Engineer: The target is a nucleotidyltransferase domain-containing protein from Blautia.

Target sequence: MSKLMQDLIEEYVEAIKKIYGSHVRQIILYGSYARGDFRPDSDVDIMILVDMSDLELKAYAQQLSYMTYDFNMDNDLDIKPIAKSEEMESLF

Starting nanobody, numbered sequentially along the chain: QVQLQESGGGLVQAGGSLRLSCAASGSTDIIKSMGWYRQAPGKEREFVATISLVGRTKYADSVKGRFTISRDNAKNTVYLQMNSLKPEDTAVYYCAVKVYNFSPSPGRYRYWGQGTQVTVSS

Computed backbone of the complex, before any changes:
Amino acid sequence: MSKLMQDLIEEYVEAIKKIYGSHVRQIILYGSYARGDFRPDSDVDIMILVDMSDLELKAYAQQLSYMTYDFNMDNDLDIKPIAKSEEMESLF
Amino acid sequence: QVQLQESGGGLVQAGGSLRLSCAASGSTDIIKSMGWYRQAPGKEREFVATISLVGRTKYADSVKGRFTISRDNAKNTVYLQMNSLKPEDTAVYYCAVKVYNFSPSPGRYRYWGQGTQVTVSS
Repeated sequence: MSKLMQDLIEEYVEAIKKIYGSHVRQIILYGSYARGDFRPDSDVDIMILVDMSDLELKAYAQQLSYMTYDFNMDNDLDIKPIAKSEEMESLF
Repeated sequence: QVQLQESGGGLVQAGGSLRLSCAASGSTDIIKSMGWYRQAPGKEREFVATISLVGRTKYADSVKGRFTISRDNAKNTVYLQMNSLKPEDTAVYYCAVKVYNFSPSPGRYRYWGQGTQVTVSS
């Protein structure tokens, strides 16, 4: 993965942390970028695991959507985020 | 709300150097990128340089190799080191900040400073 793409993903991750704060548990790059078989027009697939209930998570959906749209337009990217609830109690 | 305060402009002879500074205050935790634009008399405002939160830089072709942008995230301050100045660099230099859009309402995505004059004499 190019230095430019690494920097852009890092910038995007910082934006995610500003939205969810200390609730962020893990941010996972997956799909073609994780496998290394991406093309110039490939989606950038990112999963965000957040320590909050499903109901609370919905309250952040618009912030994530607006930030992602703006970031994609600025950088000519196609980041596809998926945010998922992962409450620590529900693991075990 | 982000407020920007520029400093460091002035008069300098061709071949000389200046360092511009711009300190941001207010809602600085939402700052995405910081940068510099310039406007010469009778011309449109043009891009000079930007630097992202992680230090990624971009420069206009006319200043590459002569100008260096940097930022201090702890101080929310962006700098422009201008070397090998030419009369063509004479302009009002504006600090600019882009912020994240986290809202459905159109807020300001970019904030501007008041500008600082740079004059390069031959």

Analyst: All structures here are computed, so every effect on binding is a prediction rather than a measurement.

Engineer: What happens with Asp29Glu in the binder's CDR1, plus Tyr100Ala, Phe102Arg and Pro104Val in CDR3?

Analyst: The design ranks far lower, with no reliable placement on the target. Originally, binder Tyr100 rests against target Ala15 and Lys18, Phe102 against Lys18, Ile19, Gln63 and Met67, and Pro104 against Tyr66, while Asp29 has a backbone hydrogen bond with Lys18. Losing both aromatic rings plausibly hurts, but no mutation is isolated.

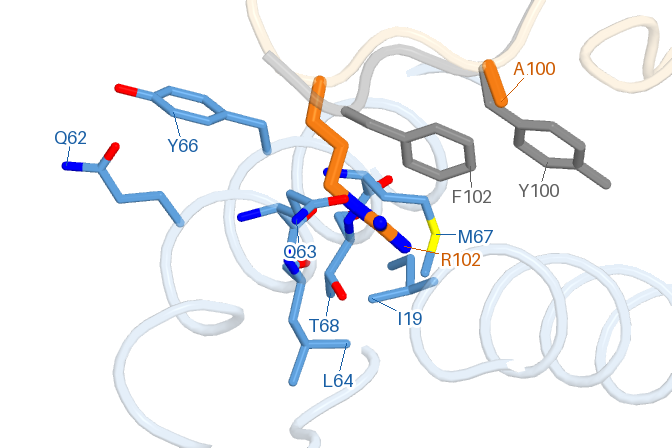
Phe102Arg and Tyr100Ala overlaid on the earlier pose near target Ile19, Gln63 and Met67, with old side chains gray, new ones orange and target residues blue. These views use one predicted model apiece and draw its polar contacts as dashes; only those that persist from model to model count as bonds in the text.

Engineer: And Ile30Asn in CDR1 with Leu53Val in CDR2?

Analyst: That is a predicted gain, and it becomes the working design. Binder Ile30 has no consistent contact, whereas asparagine grazes target Lys18. Valine keeps leucine's contact with target Glu14. A polar residue may suit the exposed position 30, but either mutation could be responsible.

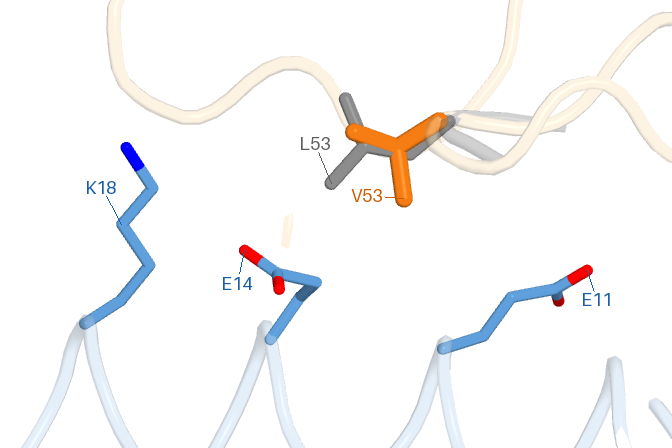
Leu53Val beside target Glu11, Glu14 and Lys18.

Engineer: What does Lys32Tyr do in CDR1?

Analyst: It ranks higher and is carried forward. The lysine forms salt bridges with target Asp70 and Asp74. Tyrosine instead hydrogen-bonds to target Glu11 and Asn75 and lies against Glu11 and Phe71. Binder Lys98 picks up the bridge to Asp70, and binder Tyr100 gains a hydrogen bond to the Glu11 backbone. The ring seems to add packing while another lysine covers the acidic patch.

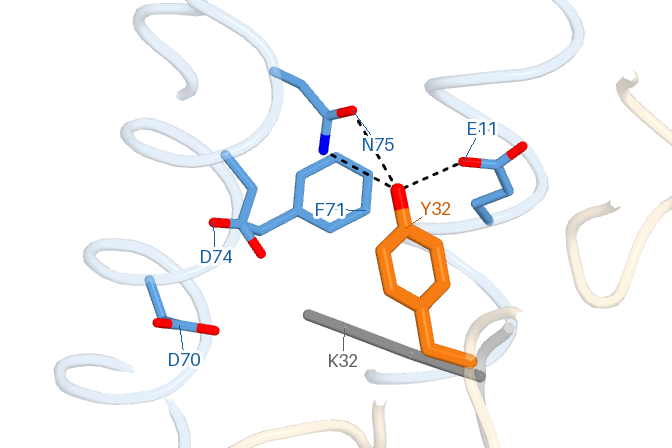
Lys32Tyr among target Glu11, Asp70, Phe71, Asp74 and Asn75.

Engineer: How about Tyr32Phe, Tyr100Phe, Phe102Thr and Arg110Gly together?

Analyst: A large predicted loss, and the pose becomes uncertain. Both binder tyrosines lose their hydrogen-bonding hydroxyls, threonine is much smaller than Phe102, and glycine cannot reproduce the salt bridge from CDR3's Arg110 to target Asp74. Their separate costs are unknown.

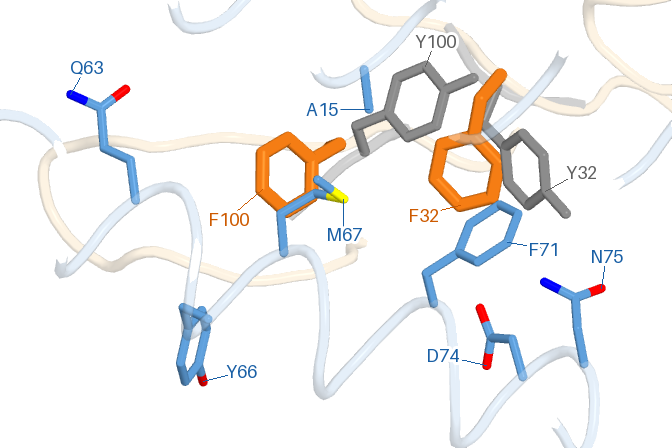
Tyr100Phe and Tyr32Phe overlaid on the earlier pose near target Ala15, Met67, Phe71 and Asn75.

Engineer: What about Pro104Gly alone?

Analyst: It ranks far lower, without a dependable pose. Binder Pro104 only brushes target Gln62 and Tyr66, so contacts hardly explain this. Proline restricts the backbone and glycine frees it, which may unsettle CDR3 in this particular sequence.

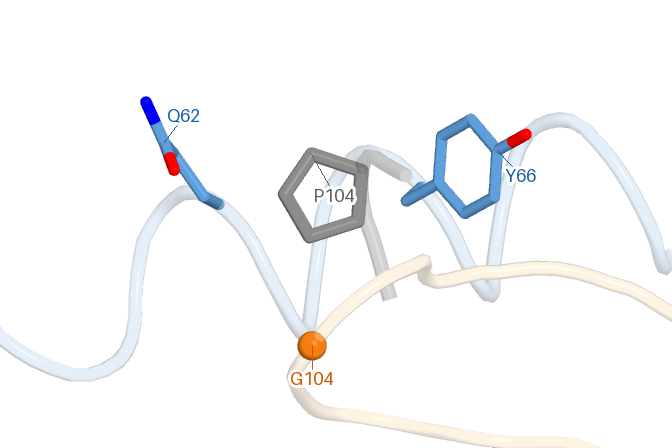
Pro104Gly overlaid on the earlier pose beside target Gln62 and Tyr66.

Engineer: And Gly107Ser, further along CDR3?

Analyst: The predicted loss is large. Neither residue holds a contact with the target, yet the salt bridges from binder Lys98 to target Asp70 and binder Arg110 to target Asp74 disappear. Glycine may allow a backbone shape that positions those charges.

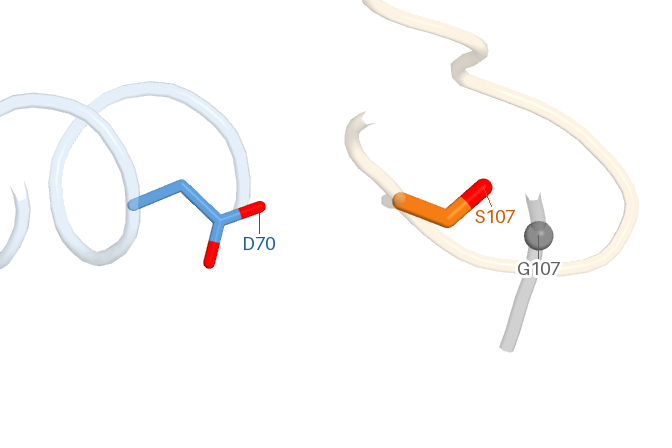
Gly107Ser near target Asp70, with the old binder overlaid on the new pose.

Engineer: How do Asp29Tyr, Val53Gly, Arg56Trp and Tyr100Ile fare?

Analyst: Together they rank far lower, and no trustworthy pose emerges. In CDR2, binder Arg56 lies against target Asp7 and forms a salt bridge with Glu11, which tryptophan cannot do. Glycine removes the side chain touching target Glu14, and isoleucine replaces the ring beside target Ala15, Lys18 and Phe71. Any of these, or the bulkier residue 29, could contribute.

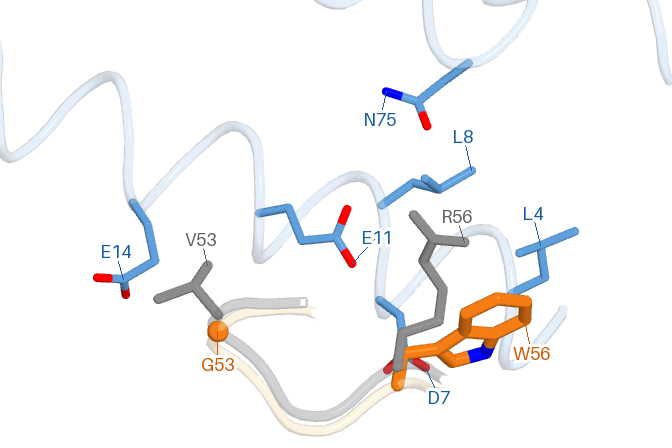
Arg56Trp and Val53Gly overlaid on the earlier pose near target Asp7, Glu11 and Glu14.

Engineer: What does Asn101Tyr do in CDR3?

Analyst: It brings a large predicted loss and leaves the docking unresolved. Binder Asn101 nestles against target Tyr66 and Asp70, and its backbone hydrogen-bonds to the backbone of Met67. That close approach probably leaves too little room for a ring.

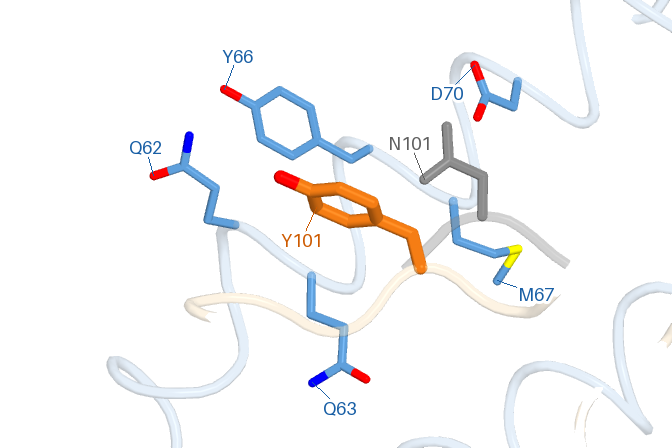
Asn101Tyr beside target Tyr66, Met67 and Asp70.

Engineer: Suppose we combine Ser52Leu, Tyr100Trp, Ser103Ile and Arg110Ile?

Analyst: That ranks far lower, with no credible pose. Hydrophobic side chains cannot supply binder Ser52's hydrogen bond to target Glu11 or Arg110's salt bridge to target Asp74. Tryptophan may also crowd position 100, while Ser103 has only a glancing contact with target Tyr66 to lose. The causes cannot be separated.

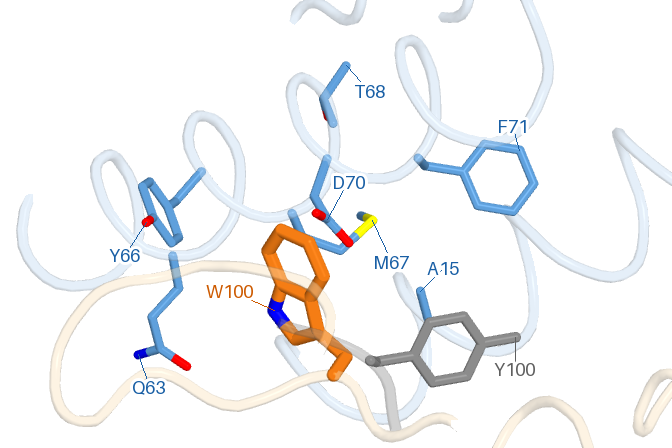
Tyr100Trp overlaid on the earlier pose near target Ala15, Met67 and Phe71.

Engineer: And Tyr32Asn?

Analyst: It ranks lower. Asparagine makes no lasting contact, so the bonds to target Glu11 and Asn75 and the packing against Phe71 go. Binder Phe102 also loses touch with target Ala15. Although polar, asparagine seems too short to reach tyrosine's partners.

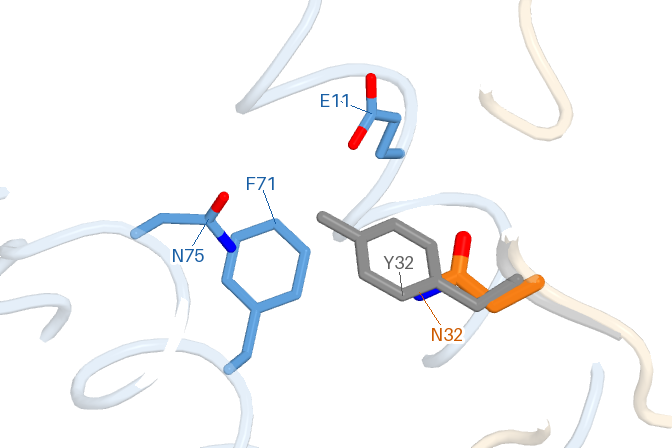
Tyr32Asn near target Glu11, Phe71 and Asn75.

Engineer: What comes of Phe102Gly?

Analyst: A large predicted loss. The ring covers target Ala15, Lys18, Ile19, Gln63 and Met67, while glycine only skims that area. The binder shifts: its Tyr32 loses the bond to target Asn75, and its Val54 leaves target Asp7 and Glu10. New hydrogen bonds from binder Arg56 and Lys58 do not compensate, suggesting that Phe102 anchors the pose in a largely hydrophobic patch.

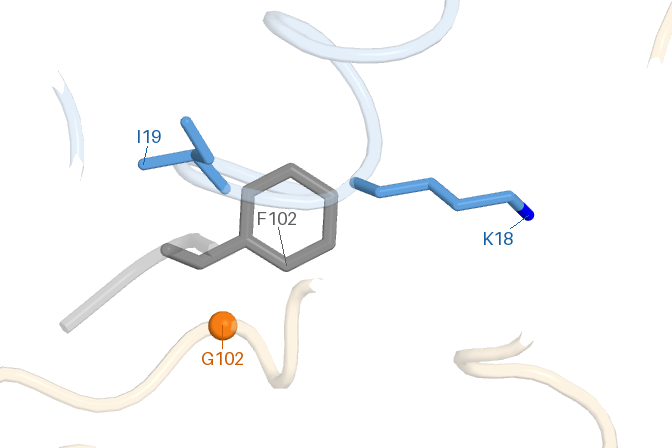
Phe102Gly near target Lys18 and Ile19, with the old binder overlaid on the new pose.

Engineer: How does Val99Leu in CDR3 do?

Analyst: It ranks higher and joins the working design. Neither side chain engages the target consistently, and binder Val53 even loses its contact with target Glu14, so the contacts don't explain the gain. Leucine might support the loop from within.

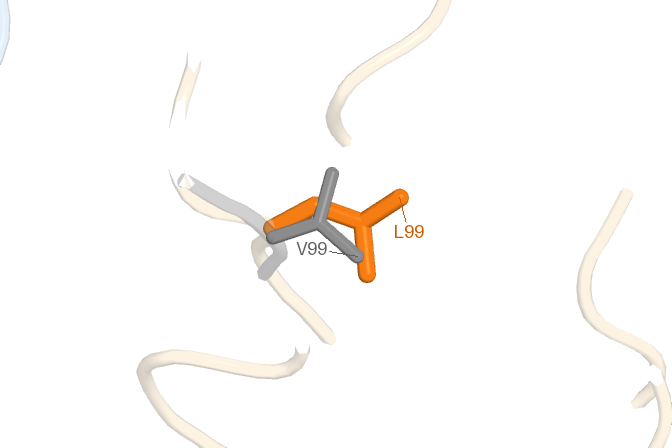
Val99Leu, with no target residue close enough to draw.

Engineer: And Val53Met?

Analyst: The ranking is essentially unchanged, so valine stays. Binder Val53 now just grazes target Glu11, while the longer methionine lies against both Glu11 and Glu14. Extra contact with these charged residues apparently earns a hydrophobic side chain little.

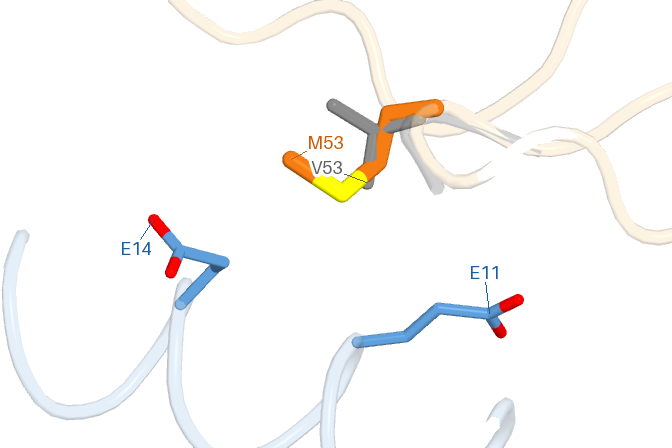
Val53Met beside target Glu11 and Glu14.

Engineer: What about Tyr32Phe, Asn101Asp, Ser103Asp and Arg110Asn?

Analyst: They give a large predicted loss and no settled pose. The binder loses Tyr32's hydroxyl and Arg110's positive charge, and gains negative charges near the target's acidic Asp70 and Asp74. Repulsion is plausible, though untested on its own.

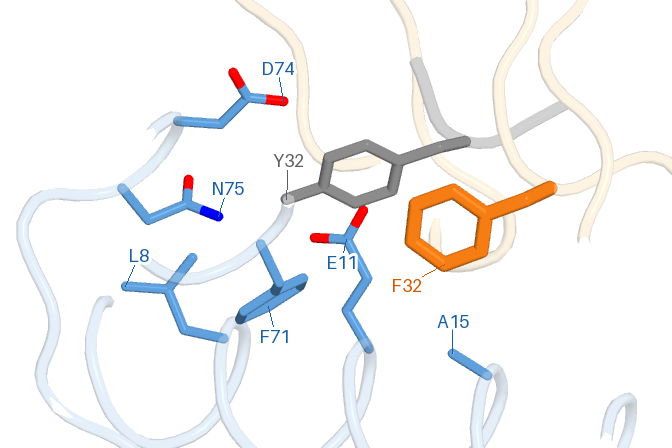
Tyr32Phe near target Glu11, Phe71 and Asn75.

Engineer: And Tyr32Arg, Tyr100Phe, Pro104Gly and Arg110Gln?

Analyst: This design ranks far lower. Binder Arg32 forms salt bridges with target Asp70 and Asp74 and still touches Phe71, but tyrosine's bonds to Glu11 and Asn75 are gone. Binder Lys98 loses its bridge to Asp70, and Gln110 makes none. Binder Phe100 retains only target Ala15, and Gly104 scarcely meets target Tyr66. The new salt bridges seem largely to replace existing ones while other contacts are lost.

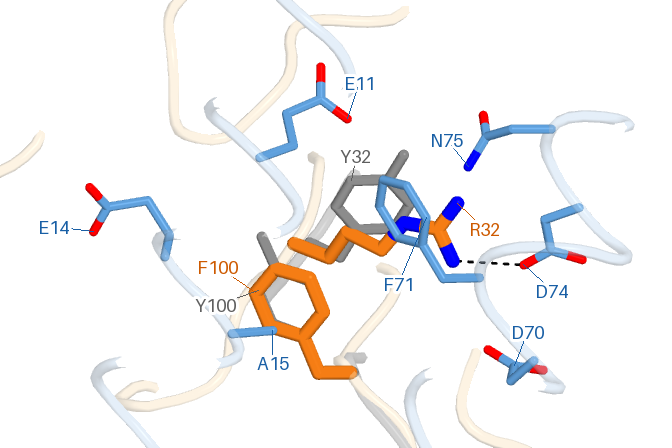
Tyr32Arg and Tyr100Phe among target Glu11, Ala15, Asp70, Phe71 and Asp74.

Engineer: What does Tyr100His do alone?

Analyst: The result is a large predicted loss. Histidine keeps the contact with target Ala15 but loses Lys18 and the hydrogen bond to the Glu11 backbone. Binder Phe102 also slips off Ala15. A smaller, more polar ring may suit this spot poorly.

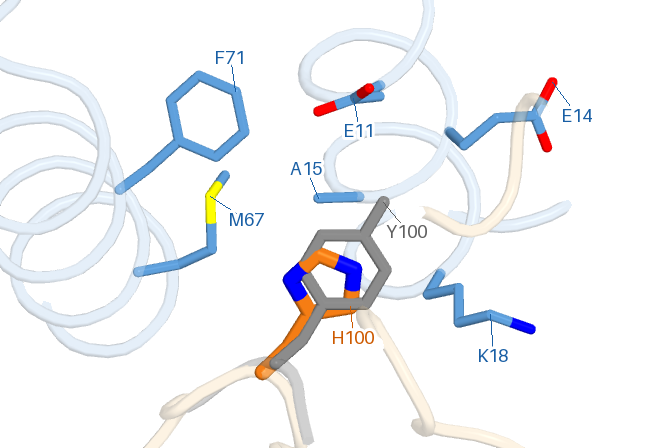
Tyr100His near target Glu11, Ala15 and Lys18.

Engineer: And Asp29Ser?

Analyst: It ranks about level, and aspartate stays. Binder Ser29 keeps the backbone hydrogen bond with target Lys18, so the negative charge appears to add little.

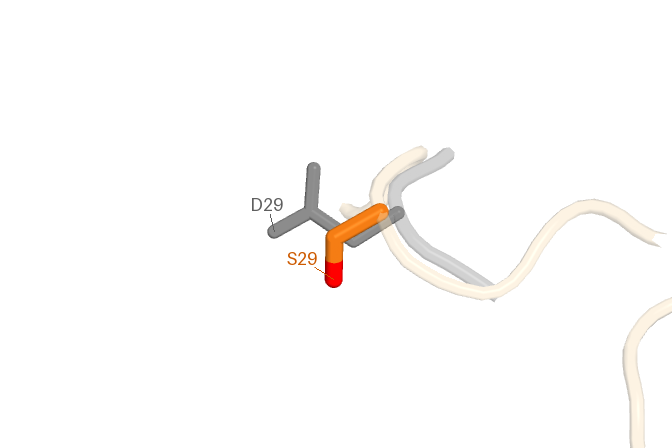
Asp29Ser, with no target residue close enough to draw.

Engineer: How about Tyr100Phe, Pro104Gly, Ser105Asp and Tyr109Ser, all in CDR3?

Analyst: The combination ranks higher and becomes the working design. Binder Phe100 gives up target Lys18 and the bond to the Glu11 backbone, and sits against Glu14 and Ala15. Gly104 only brushes target Tyr66, and positions 105 and 109 have no regular contact before or after. Binder Val53 settles against target Glu11 and Glu14, and binder Arg56 reaches target Leu4, although Phe102 leaves Ala15.

No single mutation can be credited. Still, Tyr100's hydroxyl is dispensable here, and Pro104Gly, so costly alone, is tolerated, suggesting that its effect depends on the rest of the loop.

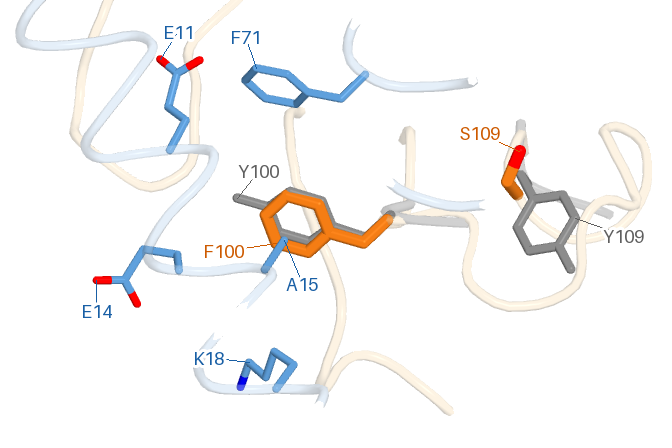
Tyr100Phe and Tyr109Ser with target Glu11, Glu14, Ala15, Lys18 and Phe71.

Engineer: Which design is best overall?

Analyst: This one, which ranks far higher than the start and has a confidently predicted interface. It carries Ile30Asn, Lys32Tyr, Leu53Val, Val99Leu, Tyr100Phe, Pro104Gly, Ser105Asp and Tyr109Ser.

Final sequence: QVQLQESGGGLVQAGGSLRLSCAASGSTDNIYSMGWYRQAPGKEREFVATISVVGRTKYADSVKGRFTISRDNAKNTVYLQMNSLKPEDTAVYYCAVKLFNFSGDPGRSRYWGQGTQVTVSS

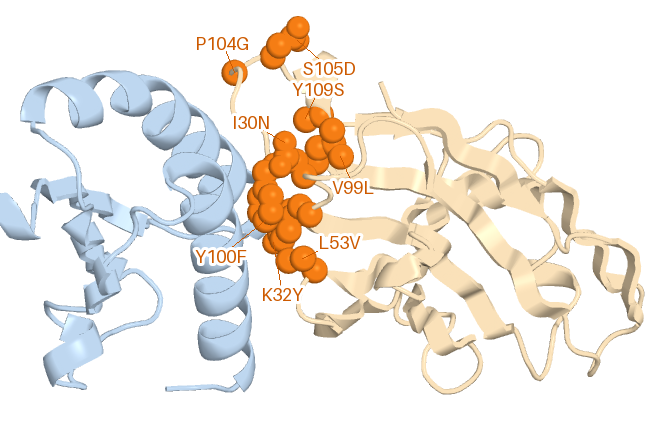
The final complex, with the target pale blue, the binder pale orange and side chains that differ from the start as orange spheres.

Engineer: So what does this target want from a binder?

Analyst: The predictions favor aromatic packing on its helices, flanked by polar contacts to its acidic residues. Binder Phe102 covers target Lys18, Ile19, Gln63 and Met67, and position 100 takes tyrosine or, in a suitable loop, phenylalanine against target Ala15. Between them, the compact Asn101 bonds to the backbone of target Met67. At binder position 32, tyrosine is preferred, lying against target Phe71 while reaching Glu11 and Asn75.

The favored designs also keep binder Ser52 and Arg56 at target Glu11, and the positive Lys98 and Arg110 at the target's Asp70 and Asp74 patch, though none of these is tested alone. Binder positions 29 and 53 allow some variation.

The predictions argue against stripping the ring from binder position 102, histidine at 100, a short side chain at 32 and bulk at 101. They also favor keeping Gly107 and Leu99 and judging position 104 together with its loop, since residues with little or no target contact can still move the ranking.